User: The target is a DUF6968 family protein from Nocardia, possibly just one domain of it: MTADEMSLNNYGEFGEPIARRELNLKATGAPVLVDLAAPRMHALGWVCPYRITGIGDEPITGSMAGVDSMQALQNGMMILDAMLQSTGAAVTFDGGDPGLKITLG

The starting design is an 83-residue minibinder: SLRRKLQKDLRQAQALLAVAQILAKRKKAQLKDAEAAVVASGNSPKDLEAARKVRTILQVHQSMIKNTKADIKSLKAQLAALN

Here is the predicted structure of the unmutated complex.
């Protein structure tokens, strides 16, 4: 297994989001978009791309793998929350909590 | 600034590592179950393929852990060099 085969950045185009949450930066009101794209079959399994736009100069992008599309999606949701929190940006969803935390058992 | 960018990259890498470690732990447990199913079914083709899929995803998470740890080490060294 090569490093390129292990890379999750080779999923092609992000495409139309299958899920999106529109948030606002608390300080400015500016939009922050949190997106998941359709899980798709990649060389090593199913991958679910994720993207955060509106925090900093460049989007935060990546994908998470799973044995099927459901698992890839679940993993994509979990990493999306973690990546958003890692920015340190205060964001709101309709003035309240962003609502993206996934509780892991 | 370079310091602020490196600090941002470090926080992102640390978040990625934490998630990858959780996912690897879960996949290791799933692999154990899939391998038990292979034994119980006498190596059925269905169970062999299921175990293969789980093993591949575990390897992806493990590679992510390895690469992210290397990134964190590099980022910490670069930040230390700025002081």
């Amino acid at each position: 297994m090569t490093a390129d085969e292990m890379s999750l950045n080779n999923y092609g185009e992000f495409g139309e989001p299958i899920a999106r949450r529109e948030l606002n930066l608390k300080a400015t009101g500016a939009p922050v978009l949190v997106d998941l794209a359709a899980p798709r079959m990649h060389a090593l399994g199913w991958v679910c791309p994720y993207r955060i736009t509106g925090i900093g100069d460049e989007p935060i992008t990546g994908s998470m793998a799973g044995v099927d599309s459901m698992q890839a999606l679940q993993n994509g949701m979990m990493i999306l929350d973690a990546m958003l929190q890692s920015t340190g940006a205060a964001v709101t969803f309709d003035g309240g909590d962003p609502g993206l935390k996934i509780t892991l058992g | 600034s370079l310091r602020r960018k490196l600090q941002k990259d470090l926080r992102q890498a640390q978040a990625l590592l934490a998630v990858a470690q959780i996912l690897a732990k879960r996949k290791k447990a799933q692999l154990k179950d899939a391998e038990a199913a292979v034994v119980a079914s006498g190596n059925s083709p269905k169970d062999l393929e299921a175990a293969r899929k789980v093993r591949t995803i575990l390897q992806v998470h493990q590679s992510m852990i390895k690469n992210t740890k290397a990134d964190i080490k590099s980022l910490k060294a670069q930040l230390a060099a700025l002081n």

How does it sit on the target?

Expert: Every structure and binding outcome here is a computational prediction, and none comes from an assay. The binder presents two helices. Along the first, Q12, A15, L16, V19, L23 and R26 rest against target I60, A82, M83, M78/I79, N75 and L104, respectively. Binder R11 hydrogen-bonds to the backbone of target S86, and binder K27 and Q30 to target Q71. Along the second, T56, I57, V60, S63 and M64 cover target loop residues M6, L8, L44 and V67, and the strand from M64 to G66. Both chains have an M64.

User: If we make A15V, K53I and S63A, do we lose affinity?

Expert: Yes, predicted affinity falls sharply. In the parent sequence, our best design so far, first-helix A15 sits against target A82, while second-helix K53 grazes target V67 and S63 meets target M6. The variant has no reliable modelled placement. Branched valine may crowd A82, but the replacements cannot be judged separately.

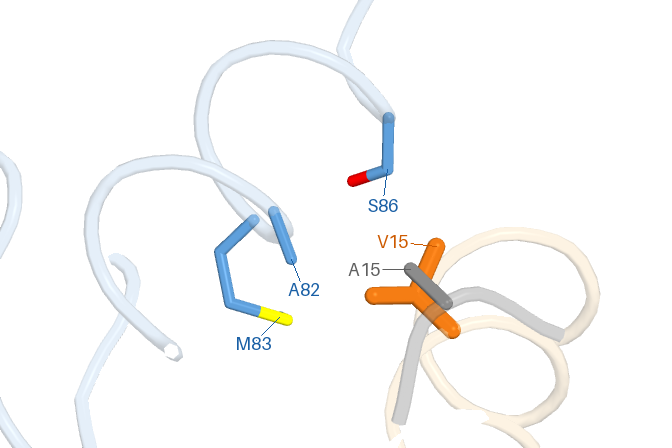
A15V is shown with target A82, M83 and S86, with the old side chain gray, the new one orange and target residues blue. In every panel, a dashed line is a polar contact in that particular model; the description keeps to bonds found in a majority of the models.

User: Compared with the parent sequence, does the R26K version have improved binding?

Expert: No, predicted binding is on a par. This first-helix arginine lies against target L104, whereas lysine only brushes G105. Binder R11 also settles against target S86. The L104 contact seems dispensable, at least when a long, positive side chain remains.

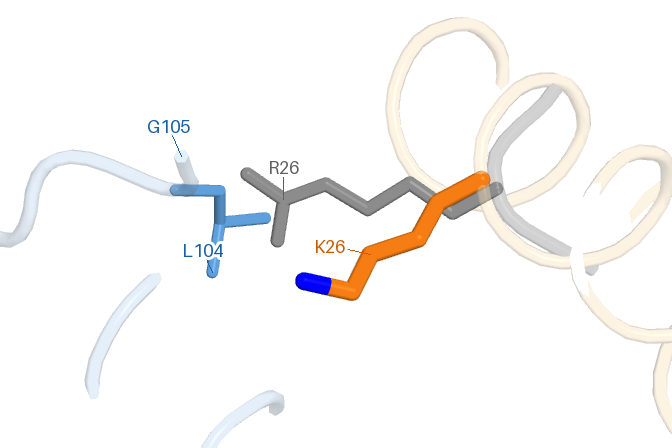
R26K is shown with target L104 and G105.

User: Do R11Y, L16I and K53R bring about stronger binding?

Expert: No, modelled binding weakens. Tyrosine rests on target S86, with a backbone hydrogen bond there. Isoleucine keeps leucine's contact with target M83, and arginine, like lysine, skims target V67. Binder Q12 gains target M83, but Q30 loses its bond to target Q71. These modest shifts identify no single cause.

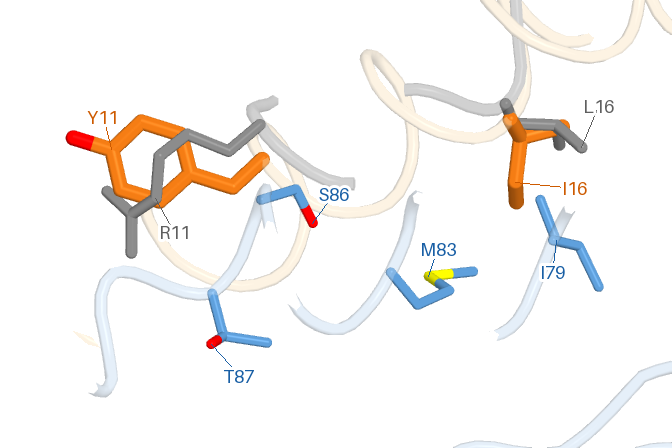
R11Y and L16I are shown with target I79, M83, S86 and T87.

User: If the binder carried L23F, would its binding get stronger?

Expert: No, it is predicted to weaken greatly. Leucine on the first helix meets target N75; phenylalanine also reaches target M64 and M78, and binder Q12 gains target M83. The added contacts do not explain the decline, though the rigid ring may fit this space poorly.

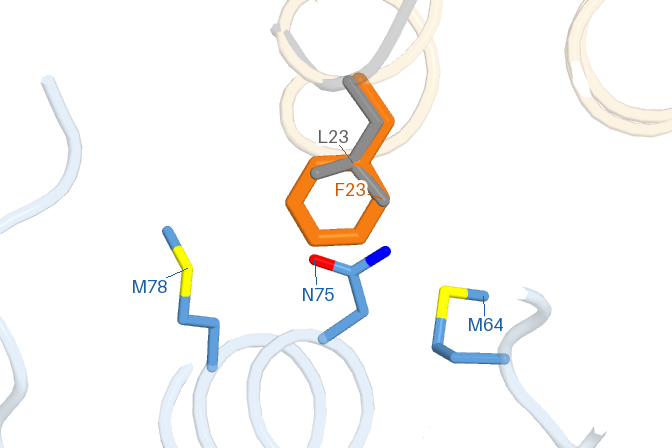
L23F is shown with target M64, N75 and M78.

User: Do Q12M, L16N and M64R strengthen the binder's hold?

Expert: No, computed binding gets weaker. Methionine at 12 adds target M83 to I60, and binder I22 gains target M78. However, asparagine at 16 gives up leucine's firm contact with target M83, and arginine at 64 hardly reaches target L8 and M64, which methionine covers. Thinner nonpolar packing at either position could be responsible.

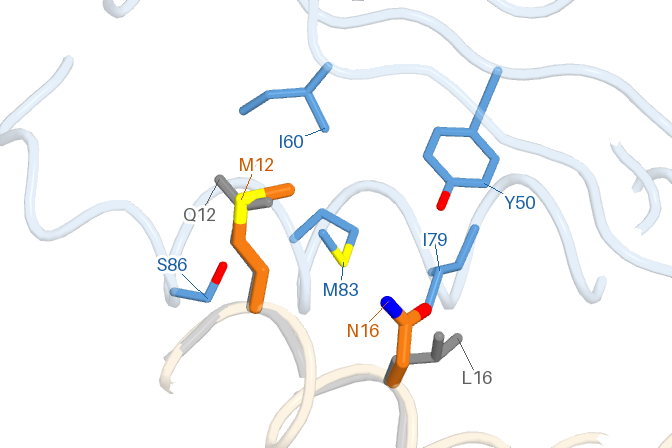
Q12M and L16N are shown with target Y50, I60, I79, M83 and S86.

User: Do V19P, Q59R and V60L improve binding, or are they a liability?

Expert: They are a large predicted liability. Position 19 shifts from target M78 and I79 to I79 and A82, and position 60 from target L8 and L44 to M6 and L44. Position 59 stays marginal near target M6. Other contacts rearrange, and binder R11 loses its bond to target S86. Proline lacks the backbone hydrogen that helices rely on, making it a plausible but unproven cause.

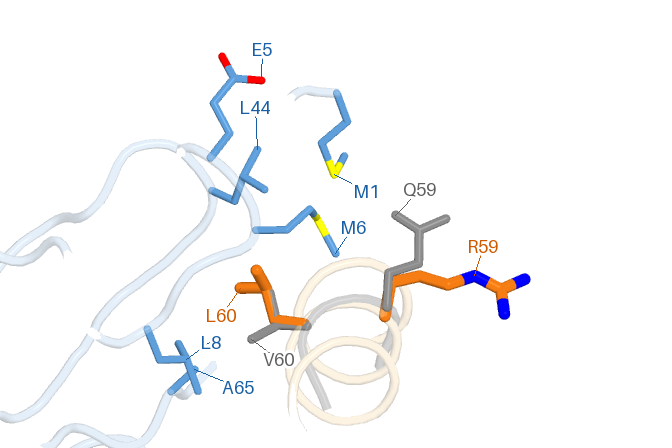
V60L and Q59R are shown with target M1, E5, M6, L8, L44 and A65.

User: If we make R11K, do we lose affinity?

Expert: No, predicted affinity is kept. Arginine's hydrogen bond to the backbone of target S86 gives way to a glancing lysine contact. That bond therefore appears optional when the side chain stays long and positive.

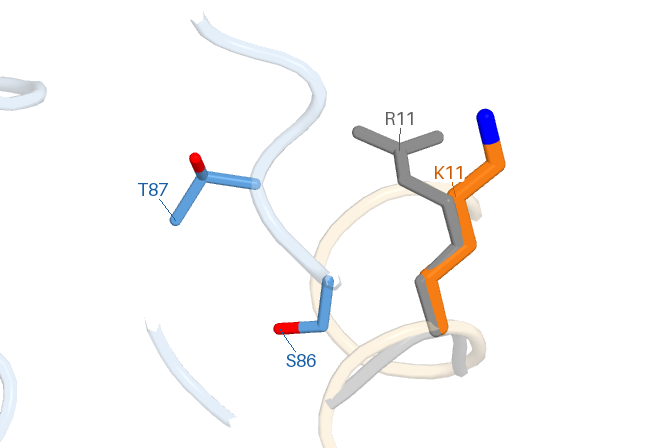
R11K is shown with target S86 and T87.

User: Does the R11V version bind better than the parent sequence?

Expert: No, modelled binding declines. Valine leans on target S86 without the hydrogen bond, and binder A15 loses target A82. Since lysine also lacks that bond, likelier explanations are the lost charge, shorter reach or valine's poorer fit in a helix.

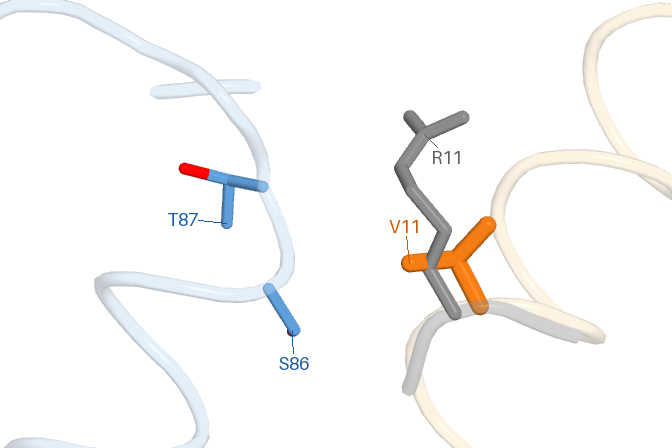
R11V is shown with target S86 and T87.

User: Does I57M bring about stronger binding?

Expert: No, computed binding roughly matches the parent sequence. Both second-helix side chains cover target A65, G66 and V67, suggesting that this shallow patch accepts either nonpolar shape. Elsewhere, binder Q12 gains target M83 and Q30 loses its bond to target Q71.

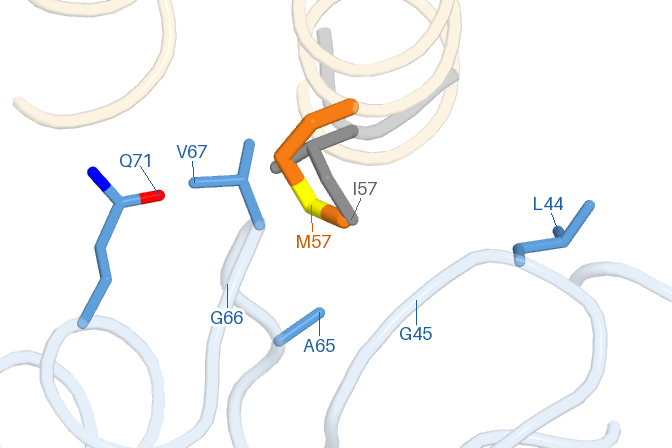
I57M is shown with target L44, G45, A65, G66, V67 and Q71.

User: If the binder carried A20L, H61F and M64Q, would binding get stronger?

Expert: Yes, it is predicted to get stronger, and this variant becomes the parent sequence. First-helix A20 has no steady contact, but leucine reaches target M64. Second-helix H61 only grazes target A65 and N75, while phenylalanine rests on target M64 and A65. Glutamine at 64 leaves target M64, keeps L8 and hydrogen-bonds to the backbone of target M6.

Binder L23 also gains target M64 and Q59 gains target M1, although A15 loosens from target A82. Enclosing the target's greasy M64 while adding a polar link nearby plausibly helps, but the credit belongs to the set.

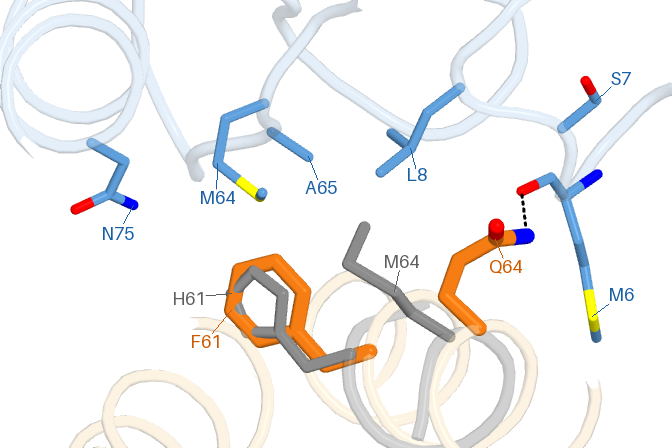
M64Q and H61F are shown with target M6, S7, L8, M64, A65 and N75.

User: Does T56V strengthen the binder's hold?

Expert: No, predicted binding stays roughly where it is. Threonine and valine are similarly shaped, and both meet target L44 from the second helix. The hydroxyl apparently matters little.

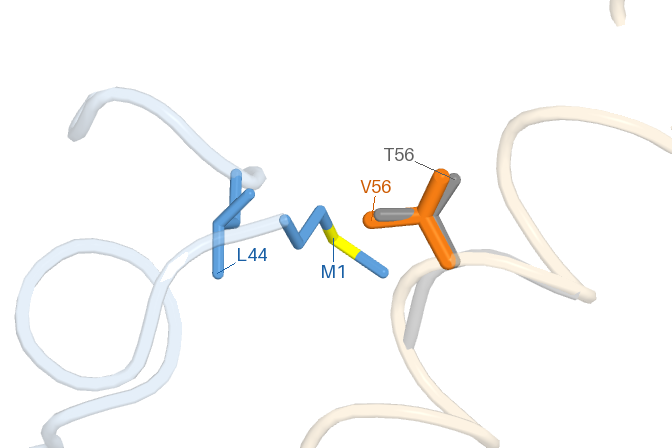
T56V is shown with target M1 and L44.

User: Do L16V, L20R and F61L improve binding, or are they a liability?

Expert: They are a severe predicted liability, with no dependable bound arrangement. In the parent sequence, L16 lightly touches target M64, I79 and M83, while L20 and F61 press against target M64. Adding a charge and shrinking two side chains probably disrupts this nonpolar cluster, though their shares are unknown.

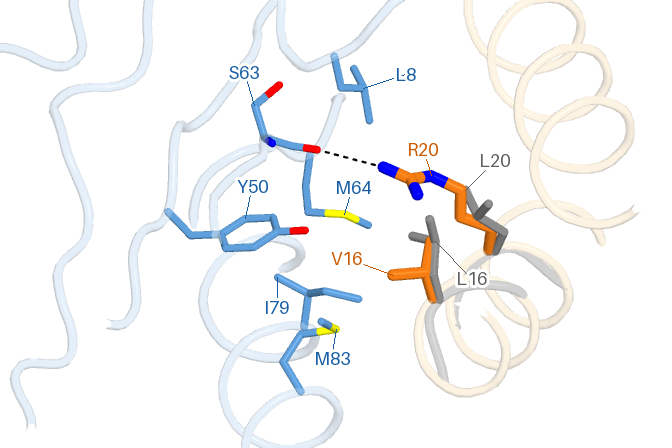
L16V and L20R are shown with target L8, Y50, S63, M64, I79 and M83.

User: If we make L23A, do we lose affinity?

Expert: Yes, computed affinity falls steeply. Leucine spans target M64, N75 and M78, whereas alanine scarcely reaches M64. Binder Q12 also slides from target I60 to M83. With phenylalanine faring badly in the earlier parent sequence, this spot seems to need leucine's intermediate size.

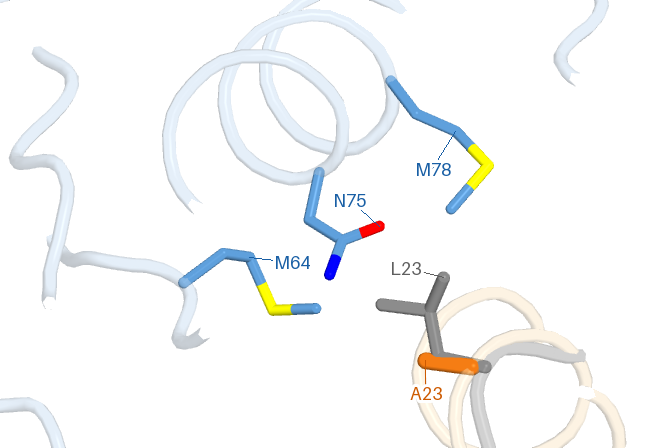
L23A is shown with target M64, N75 and M78.

User: Does the Q59M version bind better than the parent sequence?

Expert: No, modelled binding is comparable. Glutamine and methionine both reach from the second helix to target M1. Extra nonpolar character seems to offer little against this possibly mobile chain end.

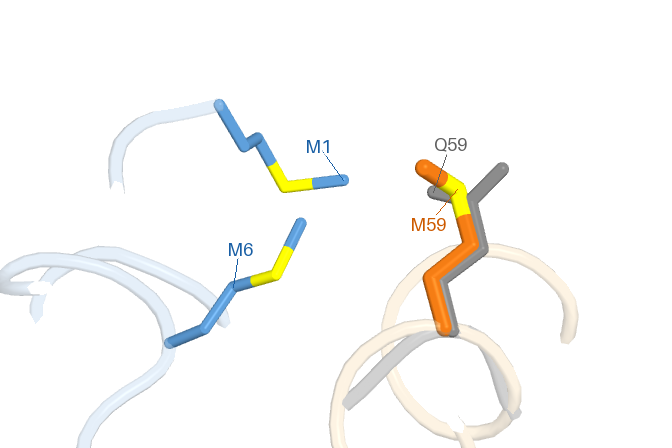
Q59M is shown with target M1 and M6.

User: Do Q12Y, K53R and V60P bring about stronger binding?

Expert: No, predicted binding weakens drastically, and no trustworthy placement emerges. In the parent sequence, Q12 meets target I60, K53 skims target V67, and V60 contacts target L8 and L44. Proline could distort the second helix, or tyrosine could crowd its neighbors; neither is tested alone.

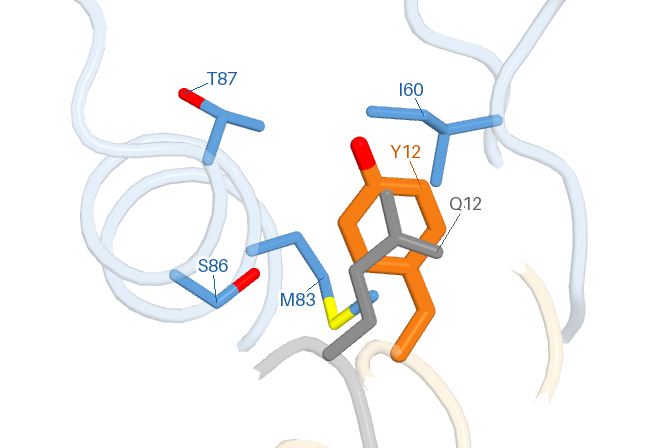
Q12Y is shown with target I60, M83, S86 and T87.

User: If the binder carried Q12D, A15I and L16I, would binding get stronger?

Expert: No, it is expected to weaken greatly. Position 12 moves from target I60 to M83. Isoleucine at 15 presses on target A82, M83 and S86, which alanine only brushes, and position 16 remains loosely engaged. Binder L23 and F61 lose target M64, and Q30 loses its bond to target Q71. Bulk at 15 may wedge the binder away, although aspartate's charge beside nonpolar M83 could also hurt.

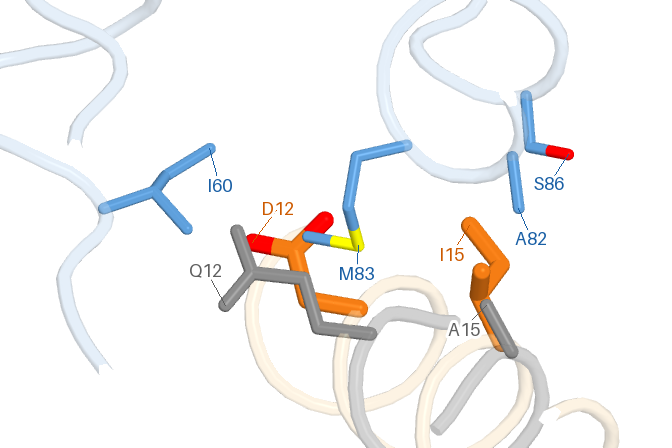
A15I and Q12D are shown with target I60, A82, M83 and S86.

User: Does K27A strengthen the binder's hold?

Expert: Yes, it strengthens predicted binding and is carried forward. Lysine on the first helix hydrogen-bonds to target Q71, while alanine makes no lasting contact. Binder A15 regains target A82, V60 gains target M6, and Q12 trades target I60 for M83; Q59 and S63 lose target M1 and M6, respectively. The contacts give no clear explanation. Perhaps confining and partly dehydrating lysine costs more than its bond returns.

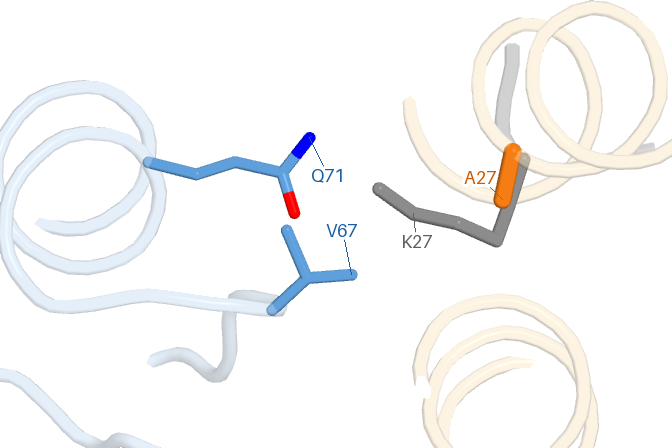
K27A is shown with target V67 and Q71.

User: Which design comes out best overall?

Expert: The one carrying A20L, K27A, H61F and M64Q: SLRRKLQKDLRQAQALLAVLQILAKRAKAQLKDAEAAVVASGNSPKDLEAARKVRTILQVFQSQIKNTKADIKSLKAQLAALN

It is predicted to bind far better than the starting design, with a confidently modelled interface.

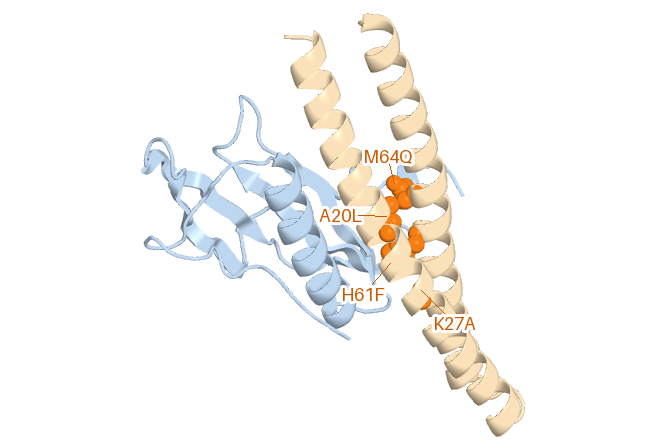
The whole final complex has the target in pale blue, the binder in pale orange and side chains that differ from the start as orange spheres.

User: What does this target want from a binder?

Expert: The predictions favor nonpolar side chains around target M64, supplied by binder L20, L23 and F61, with Q64 bonding to the backbone of target M6. The evidence is clearest for leucine at 23, since 20, 61 and 64 improve only as a group. Binder V19 covers target M78 and I79, V60 meets target M6, and isoleucine or methionine at 57 covers target G66 and V67.

Toward the edges, the predictions favor arginine or lysine at 11 and 26, and alanine over lysine at 27. Threonine or valine serves at 56, and glutamine or methionine at 59. They disfavor phenylalanine or alanine at 23 and valine at 11. More tentatively, because these changes come in combinations, they argue against branched side chains at 15, replacing L16, a charge at 20, and proline at 19 or 60.